# Shaping a minibinder against a bacterial intein-domain protein

A tyrosine on a loop near the target's N-terminus marks one end of this site, which continues across a surface rich in aspartate, glutamate and further aromatic rings. The target is a bacterial protein annotated as containing an intein C-terminal splicing domain, and the sequence here may be just one domain of it.

Target: MDYYQIPSLSSVYLEDSYVLAIHEHDDRLVFDLDVVLTENHPFYNQPKEGEQYCYKRALLRFSGVSYIEWVHRRFVKFTDAAGESDYGNIDVFSKEGDCCALAGDWGEVKVKCSTIELTFVDYD

Starting minibinder, 87 residues: MSRLERILERRKYSSTVFVRVFRRVILEELGSEDVSEREVIEYFREFRKVLREFLRARGFSRRVRLSDEELDELREAFREKLRELRQ

This is the structural model for those sequences.
């Protein structure tokens, strides 16, 4: 299934979102994101002048994790002209049952989990 | 619908501005070829590199909104890279 069929991810574009960090803790896998919101998202604001999208800081959390497999990892940081850094985008996100596969410039990971949530860092 | 078009549709390469740049160039250059999904993923990774270099060279942030002219220039830069990879 496509990631936007997951309710918490229905109004974002992960392919253009930036991965700021990836954390593994106990039974959690967390992607710290500069996430692109679509116009239908409740937190959507008009893009800032000169910016393509509405970007918000959020945590993509996989909880109740019973299995993590890194097919490979490549944590090479890219820094843009404004001094902001990231590890790339989420170019692949597929889900079949409890099993998710995610990939981008930072690597490829398979995760089996019970819950997938997107939690916004408070800027309000 | 070609194999390439089906791969691009499944992978949502038509949903965002930069991803549409990739999609357009790939279809123009490879639309008549039998291209595997693995090859498309690899070409997308190369597109990401071209995009990063393009933005860095112009002093742009990764969040920048490009003009139509700049999008055309990005398209040409990726087309050139794609042709090099296929030599």
């Amino acid at each position: 299934m496509d990631y936007y069929q997951i309710p918490s991810l229905s109004s974002v574009y992960l392919e253009d979102s930036y991965v700021l960090a990836i954390h593994e803790h106990d039974d959690r896998l967390v992607f710290d994101l500069d996430v692109v919101l679509t116009e239908n998202h409740p937190f959507y604001n008009q893009p800032k002048e000169g910016e393509q999208y509405c970007y918000k800081r959020a945590l993509l959390r996989f909880s109740g994790v019973s299995y993590i497999e890194w097919v490979h990892r490549r944590f090479v940081k890219f820094t843009d002209a404004a001094g902001e850094s990231d590890y790339g985008n989420i170019d692949v996100f597929s889900k079949e049952g409890d099993c998710c596969a995610l990939a981008g410039d930072w690597g490829e990971v398979k995760v089996k989990c019970s819950t997938i949530e997107l939690t916004f860092v408070d800027y309000d | 619908m070609s194999r390439l078009e089906r791969i691009l549709e499944r992978r949502k390469y038509s949903s965002t501005v930069f991803v549409r740049v990739f999609r357009r160039v790939i279809l123009e250059e490879l639309g008549s070829e039998d291209v595997s999904e693995r090859e498309v993923i690899e070409y997308f990774r190369e597109f990401r590199k071209v995009l990063r270099e393009f933005l860095r060279a112009r002093g742009f942030s990764r969040r920048v909104r490009l003009s139509d002219e700049e999008l055309d220039e990005l398209r040409e830069a990726f087309r050139e890279k794609l042709r090099e990879l296929r030599q």

Nobody has measured binding here; every structure and effect comes from computational prediction.

At the start, binder Ser15 and Thr16 lie against that loop tyrosine, target Tyr13, while arginines from the binder's fourth helix and the following loop meet the acidic surface. Each candidate carries one or two swaps in the binder and is compared with the incumbent, the best design up to that point.

## 1. Lys12Leu + Val17Asn

Predicted binding after Lys12Leu + Val17Asn is about unchanged, so the incumbent stays. In the binder's second helix, leucine gives up Lys12's hydrogen bond and packing with target Tyr4. At the start of the third helix, Asn17 hydrogen-bonds to target Gln52 where valine leaned on it, keeping the backbone bond to target Tyr53. Losses and gains may simply cancel.

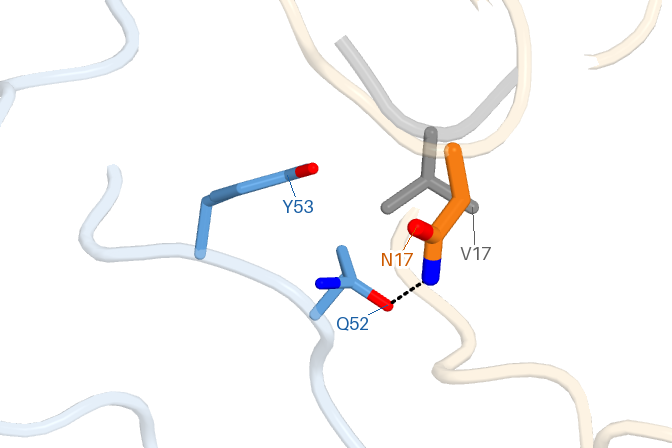
Val17Asn beside target Gln52 and Tyr53, with the old side chain gray, the new one orange and target residues blue. Only one of the repeated predictions is pictured each time, with dashes for its possible hydrogen bonds; the text follows the consensus of the predictions, so the two can differ.

## 2. Thr16Val + Arg48Phe

When Thr16Val + Arg48Phe goes into the incumbent, modelled binding weakens. Valine lacks the hydroxyl that loop residue Thr16 offers target Asp16, and it moves toward target Gln52 and Tyr53. Phe48 still rests on target Asn89 but loses arginine's salt bridge to Asp91 and hydrogen bonds to Asn89 and the Glu15 backbone. Stripping polar groups from this acidic region plausibly hurts, though either swap could be responsible.

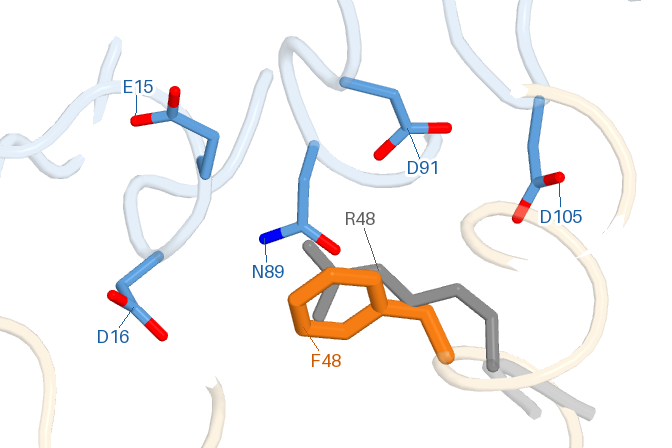
Arg48Phe with target Glu15, Asp16, Asn89, Asp91 and Asp105.

## 3. Thr16Asn + Arg62Val

Put Thr16Asn + Arg62Val into the binder and predicted affinity falls. Asn16 still hydrogen-bonds to target Asp16 and adds a bond to Tyr53. Val62 keeps the backbone bonds to target Tyr18 and Asp80, but arginine's salt bridges to Asp34, Glu84 and Asp86 disappear. Leaving that acidic cluster without its positive partner is the likelier cost, although the swaps are not separated.

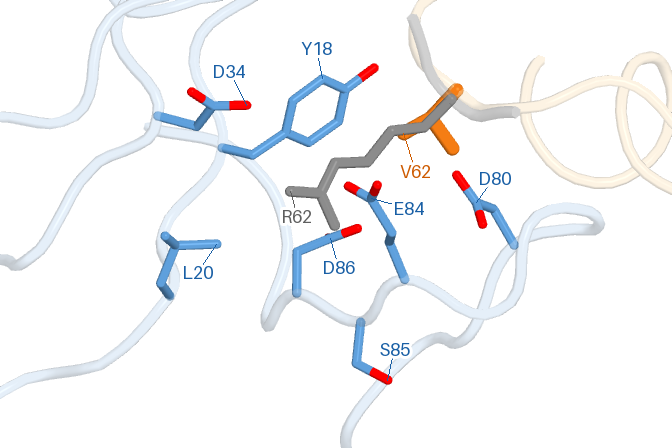
Arg62Val among target Tyr18, Asp34, Asp80, Glu84 and Asp86.

## 4. Thr16Phe + Val17Ala

Thr16Phe + Val17Ala seems inconsequential for computed binding and is not kept. Phe16 lies against target Tyr13 and Tyr53 but cannot hydrogen-bond to Asp16, so aromatic packing may be compensating for a polar contact. Ala17 preserves both the contact with target Gln52 and the backbone bond to Tyr53.

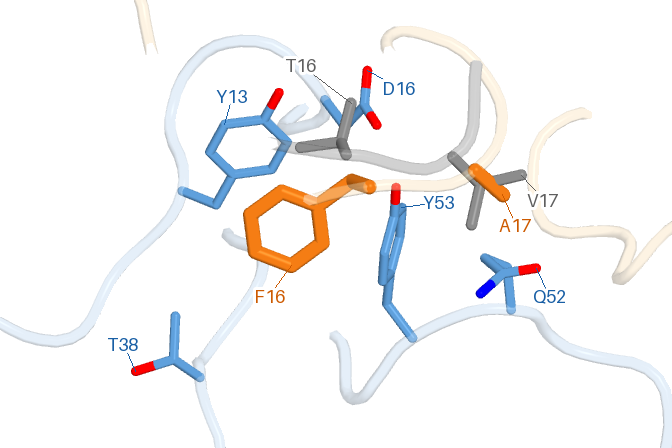
Thr16Phe + Val17Ala near target Tyr13, Asp16, Gln52 and Tyr53.

## 5. Arg52Leu

In the Arg52Leu variant, the binder's predicted hold is about the same, and the incumbent stands. Arg52, in the fourth helix, lies on target Phe78 and pairs with Asp86; leucine leaves both and touches Asp105. Elsewhere, binder Phe18 gains contact with target Tyr53. This salt bridge looks dispensable, perhaps because binder Arg62 also serves Asp86.

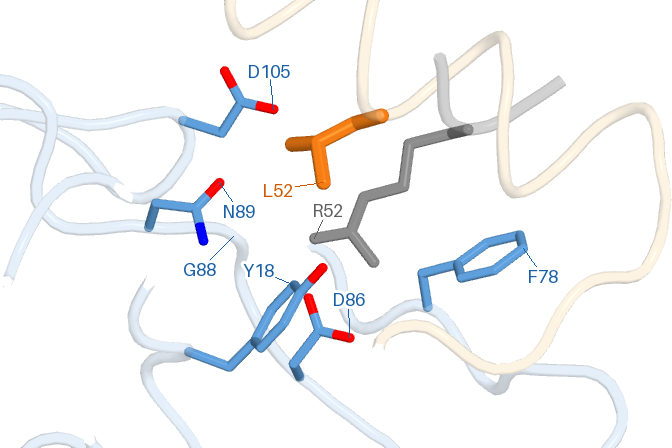
Arg52Leu with target Phe78, Asp86 and Asp105.

## 6. Thr16Ser + Val64Ala

For Thr16Ser + Val64Ala, the predicted direction of binding is upward, and this becomes the incumbent. Ser16 has no consistent target contact in this model, despite threonine's earlier ones with Tyr13, Asp16 and Tyr53. Loop position 64 only grazes target Gly50, Glu51 and Gln52 with either side chain. Binder Phe44 gains contact with target Glu15, but the contacts do not really explain the improvement or tell us which swap matters.

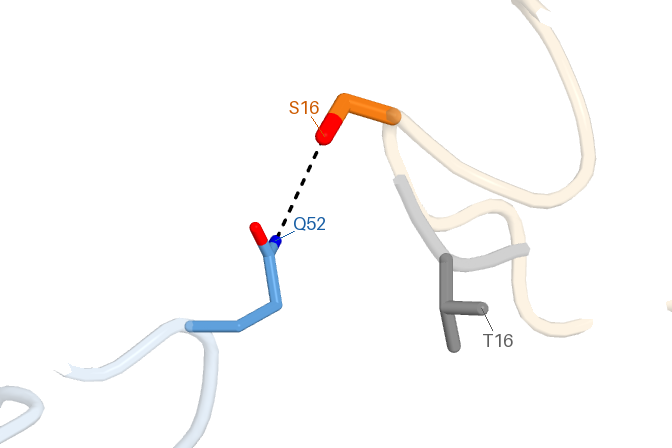
Thr16Ser near target Gln52, with the old binder laid onto the new pose.

## 7. Tyr13Ile

Modelled binding after Tyr13Ile is essentially unchanged, so the binder keeps its tyrosine. Position 13 of the binder, in its second helix, happens to rest against the target's own Tyr13. Isoleucine does so too, suggesting that a nonpolar surface is enough and the ring and hydroxyl add little.

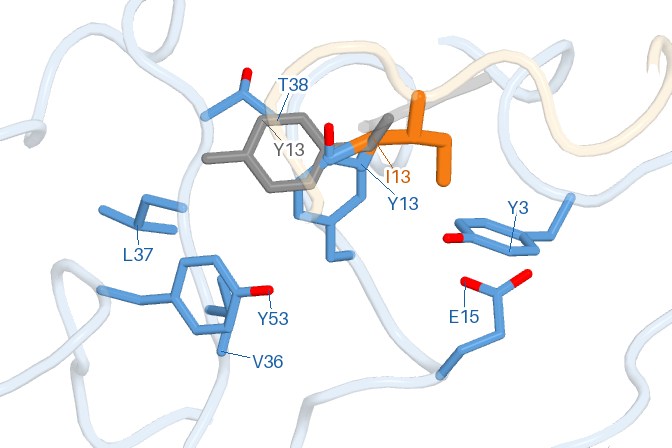
Binder Tyr13Ile with target Tyr3, Tyr13, Thr38 and Tyr53.

## 8. Ser15Leu

When Ser15Leu is introduced, predicted binding stays about level and the swap is dropped. Ser15, at the end of the second helix, hardly reaches target Tyr13 in the incumbent. Leucine lies against Tyr13 and Thr38, and its backbone hydrogen-bonds to Tyr13. A richer set of contacts does not automatically bring a better prediction.

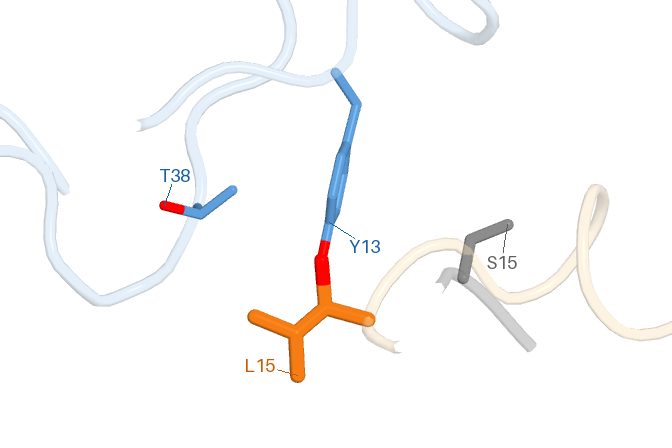
Ser15Leu beside target Tyr13 and Thr38, with the old binder superimposed on the new pose.

## 9. Arg10Ser + Phe60Tyr

With Arg10Ser + Phe60Tyr in the binder, expected affinity rises, and both swaps are carried forward. Both loop positions are marginal before and after: 10 brushes target Asp2 and Tyr4, and 60 brushes Asp80 and Ala81. The visible change is at binder Arg11, which now hydrogen-bonds to target Tyr3 and the target Ser10 backbone and lies against target Tyr13. The benefit may therefore be indirect, and neither swap can claim it alone.

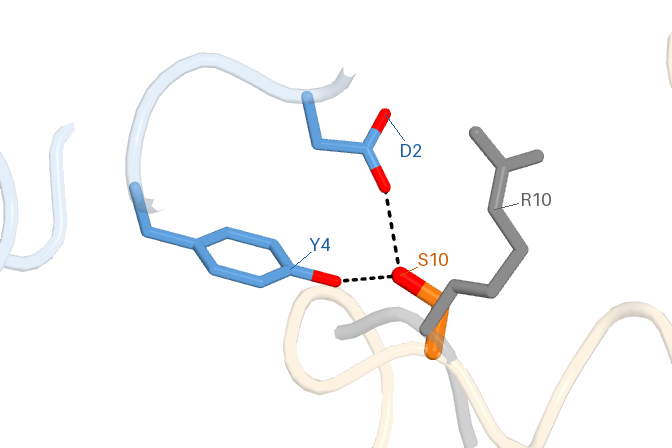
Arg10Ser near target Asp2 and Tyr4.

## 10. Ser15Gly

Ser15Gly appears favorable to predicted binding and joins the incumbent. Serine's packing against target Tyr13 gives way to a hydrogen bond from the glycine backbone. Binder Arg48 also gains a bond to target Asn89, while Arg56 loses one to the Asp80 backbone. Leu15 made a backbone bond to Tyr13 without benefit, so glycine's small size or freedom to bend at the helix end may be what counts.

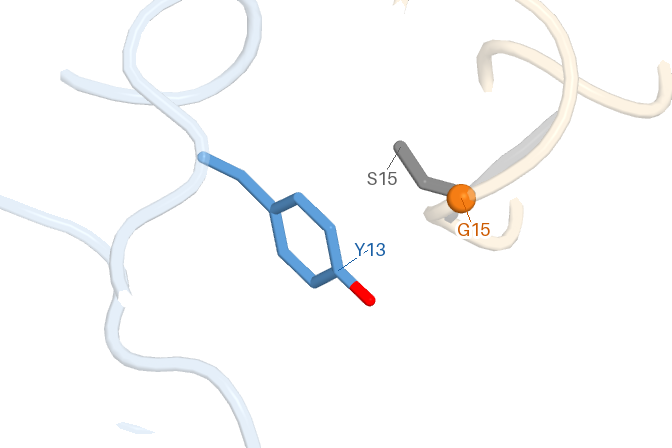
Ser15Gly next to target Tyr13.

## 11. Arg56Glu + Arg62Gln

In the Arg56Glu + Arg62Gln variant, the modelled hold on the target is weaker. Glu56 loses arginine's hydrogen bond to the target Thr79 backbone and brings negative charge toward an acidic surface. Gln62, like valine earlier, keeps the backbone bonds to target Tyr18 and Asp80 but forfeits the salt bridges to Asp34, Glu84 and Asp86. Both neutral replacements point to a need for charge at 62, though each comes with a second swap.

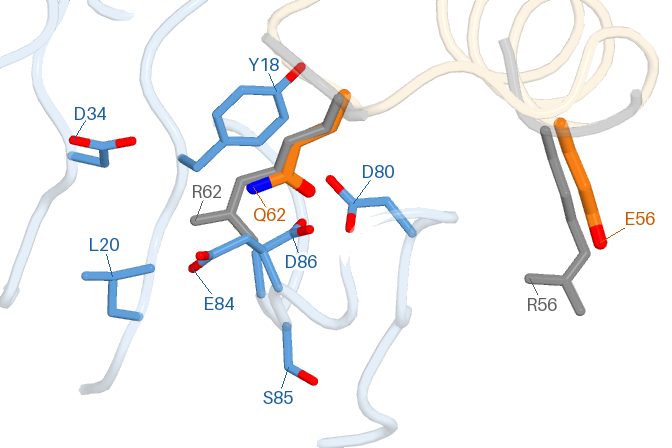
Arg56Glu + Arg62Gln, with target Tyr18, Asp34, Asp80, Glu84 and Asp86.

## 12. Val17Ala + Phe18Trp

For Val17Ala + Phe18Trp, computed binding moves downward. In the incumbent, both third-helix residues lie against target Gln52 and Tyr53 and make backbone hydrogen bonds to Tyr53. Now both bonds are gone: Ala17 only skims Gln52, and Trp18 touches target Asp16 and Gln52. Alanine is tolerated in candidate 4, so the bulkier indole is the suspect, though the surrounding sequence has changed since then.

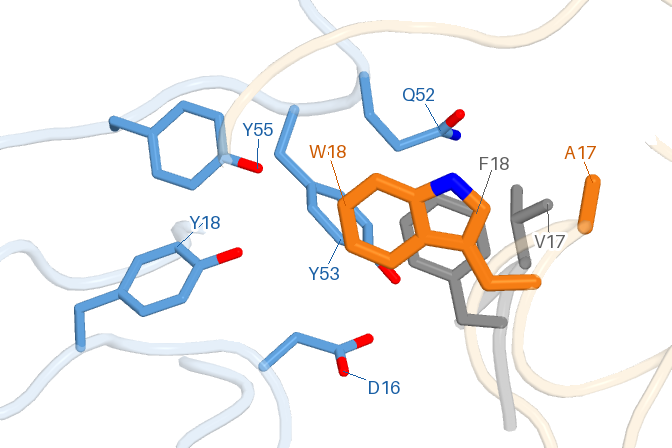
Val17Ala + Phe18Trp with target Asp16, Gln52 and Tyr53.

## 13. Arg11His

Predicted binding after Arg11His is reduced. Arg11 lies along target Tyr4 and Tyr13, hydrogen-bonds to Tyr3 and the backbones of target Ser10 and Val12, and bonds to Tyr4 through its own backbone. Histidine sits among the same tyrosines but retains only the Val12 bond. The shorter ring probably cannot match the reach and hydrogen-bond donors of arginine.

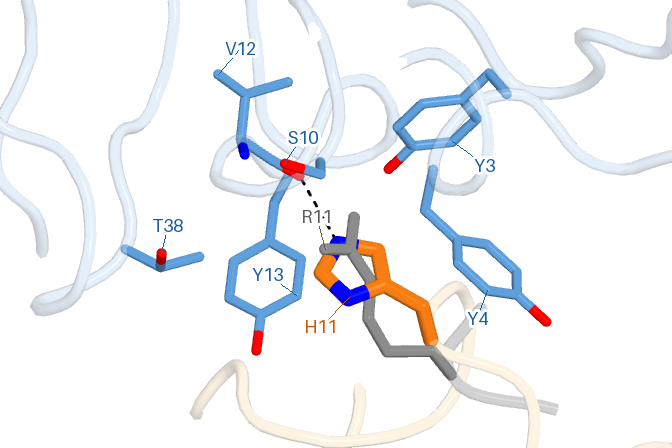
Arg11His with target Tyr3, Tyr4, Ser10, Val12 and Tyr13.

## 14. Arg52Asn + Arg63Lys

When Arg52Asn + Arg63Lys enters the incumbent, binding is predicted to weaken. Asn52 leaves target Phe78 and Asp86. Lys63 keeps the salt bridge to target Asp34 but not those to Glu51 and Glu84, and binder Arg62 loses its Glu84 bridge too. Since leucine at 52 is tolerated, suspicion falls on 63, where a broad guanidinium can span carboxylates better than a lysine amine. Asparagine could still contribute.

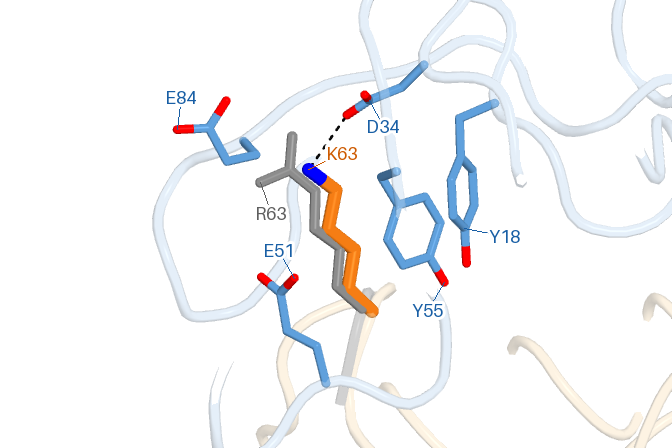
Arg63Lys among target Asp34, Glu51, Tyr55 and Glu84.

## 15. Gly15Met + Arg65Ser

Put Gly15Met + Arg65Ser into the binder and predicted affinity falls sharply. Met15 rests on target Tyr13 without glycine's backbone bond. In the loop, Ser65 still bonds to the target Gly50 backbone and touches Gln52, but loses arginine's packing and hydrogen bond with Glu51. Binder Arg11 also loses its bonds to target Tyr3 and Tyr4, and Lys12 its salt bridge to Glu15. Bulk at 15 may unseat the second helix, but the swap at 65 could share the blame.

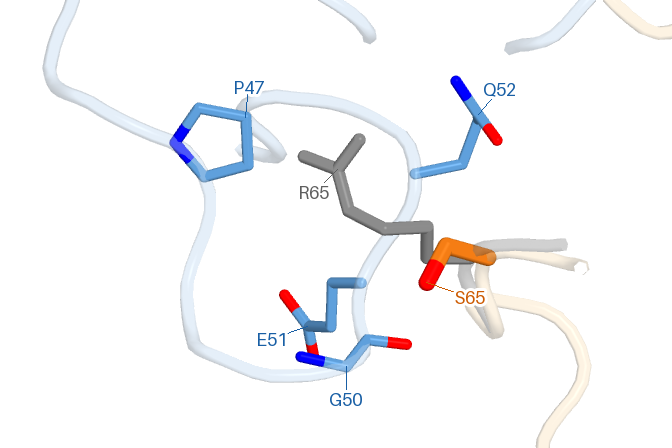
Arg65Ser beside target Gly50, Glu51 and Gln52.

## 16. Lys12Arg

Lys12Arg seems unfavorable to modelled binding. Lys12 by now forms a salt bridge with target Glu15 and hydrogen-bonds to the Asp91 backbone. Arginine has the same charge yet does neither, merely brushing target Tyr4. Fit probably matters as much as charge here. The leucine in candidate 1 may be tolerated because the starting lysine has no such Glu15 bridge to lose.

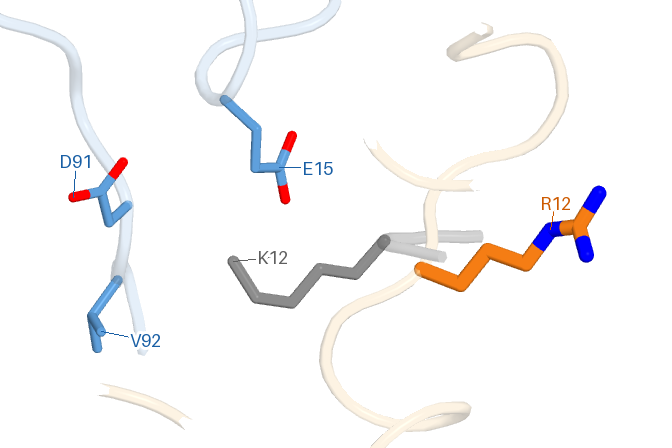
Lys12Arg with target Glu15, Asp91 and Val92.

## 17. Ser16Ile

In the Ser16Ile variant, the predicted hold is weaker. In the current incumbent, Ser16 sits against target Tyr13 and Tyr53 and hydrogen-bonds to Asp16 and Tyr53. Isoleucine keeps the packing without those bonds, and binder Gly15 loses its backbone bond to target Tyr13. A branched nonpolar residue may fit this loop poorly, although the earlier tolerance of phenylalanine shows that a hydroxyl is not required in every context.

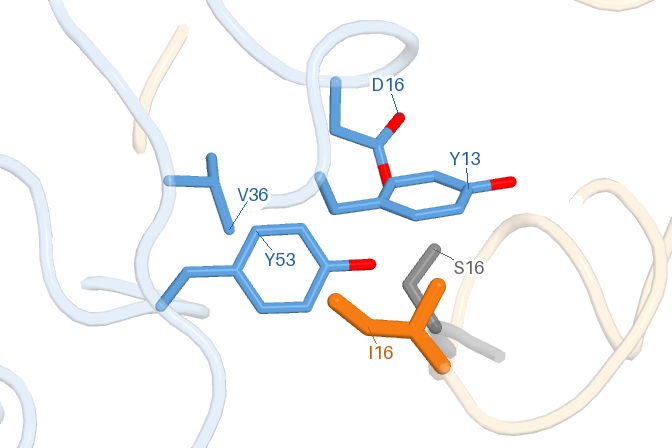
Ser16Ile with target Tyr13, Asp16 and Tyr53.

## The best design and what the target wants

The best design is candidate 10, which carries Arg10Ser + Ser15Gly + Thr16Ser + Phe60Tyr + Val64Ala. It is predicted to bind far better than the start, with a confidently modelled interface.

Final sequence: MSRLERILESRKYSGSVFVRVFRRVILEELGSEDVSEREVIEYFREFRKVLREFLRARGYSRRARLSDEELDELREAFREKLRELRQ

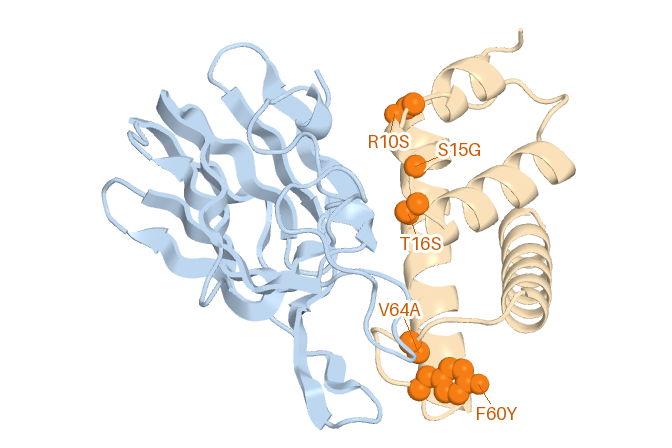
The final complex, with the target pale blue, the binder pale orange and side chains that differ from the start as orange spheres.

At the tyrosine end of the site, the predictions favor a close fit: arginine at binder position 11 for target Tyr3, Tyr4 and Tyr13, lysine at 12 for target Glu15, glycine at 15 and serine at 16. Binder Val17 and Phe18 then present their backbones to target Tyr53. Each of Arg11, Lys12, Gly15 and Ser16 is supported by a single-swap comparison.

Across the acidic surface, they favor arginine: at 48 near target Glu15, Asp16 and Asn89, at 62 and 63 for Asp34, Glu51, Glu84 and Asp86, and at 65 along Glu51 and Gln52. This evidence comes from paired swaps, so individual contributions are less certain. Binder positions 13 and 52 are more forgiving, accepting isoleucine and leucine respectively.

The predictions argue against removing positive charge from the acidic cluster, adding bulk at 15 or 18 in the final design, placing a branched nonpolar residue at 16, or treating lysine and arginine as interchangeable.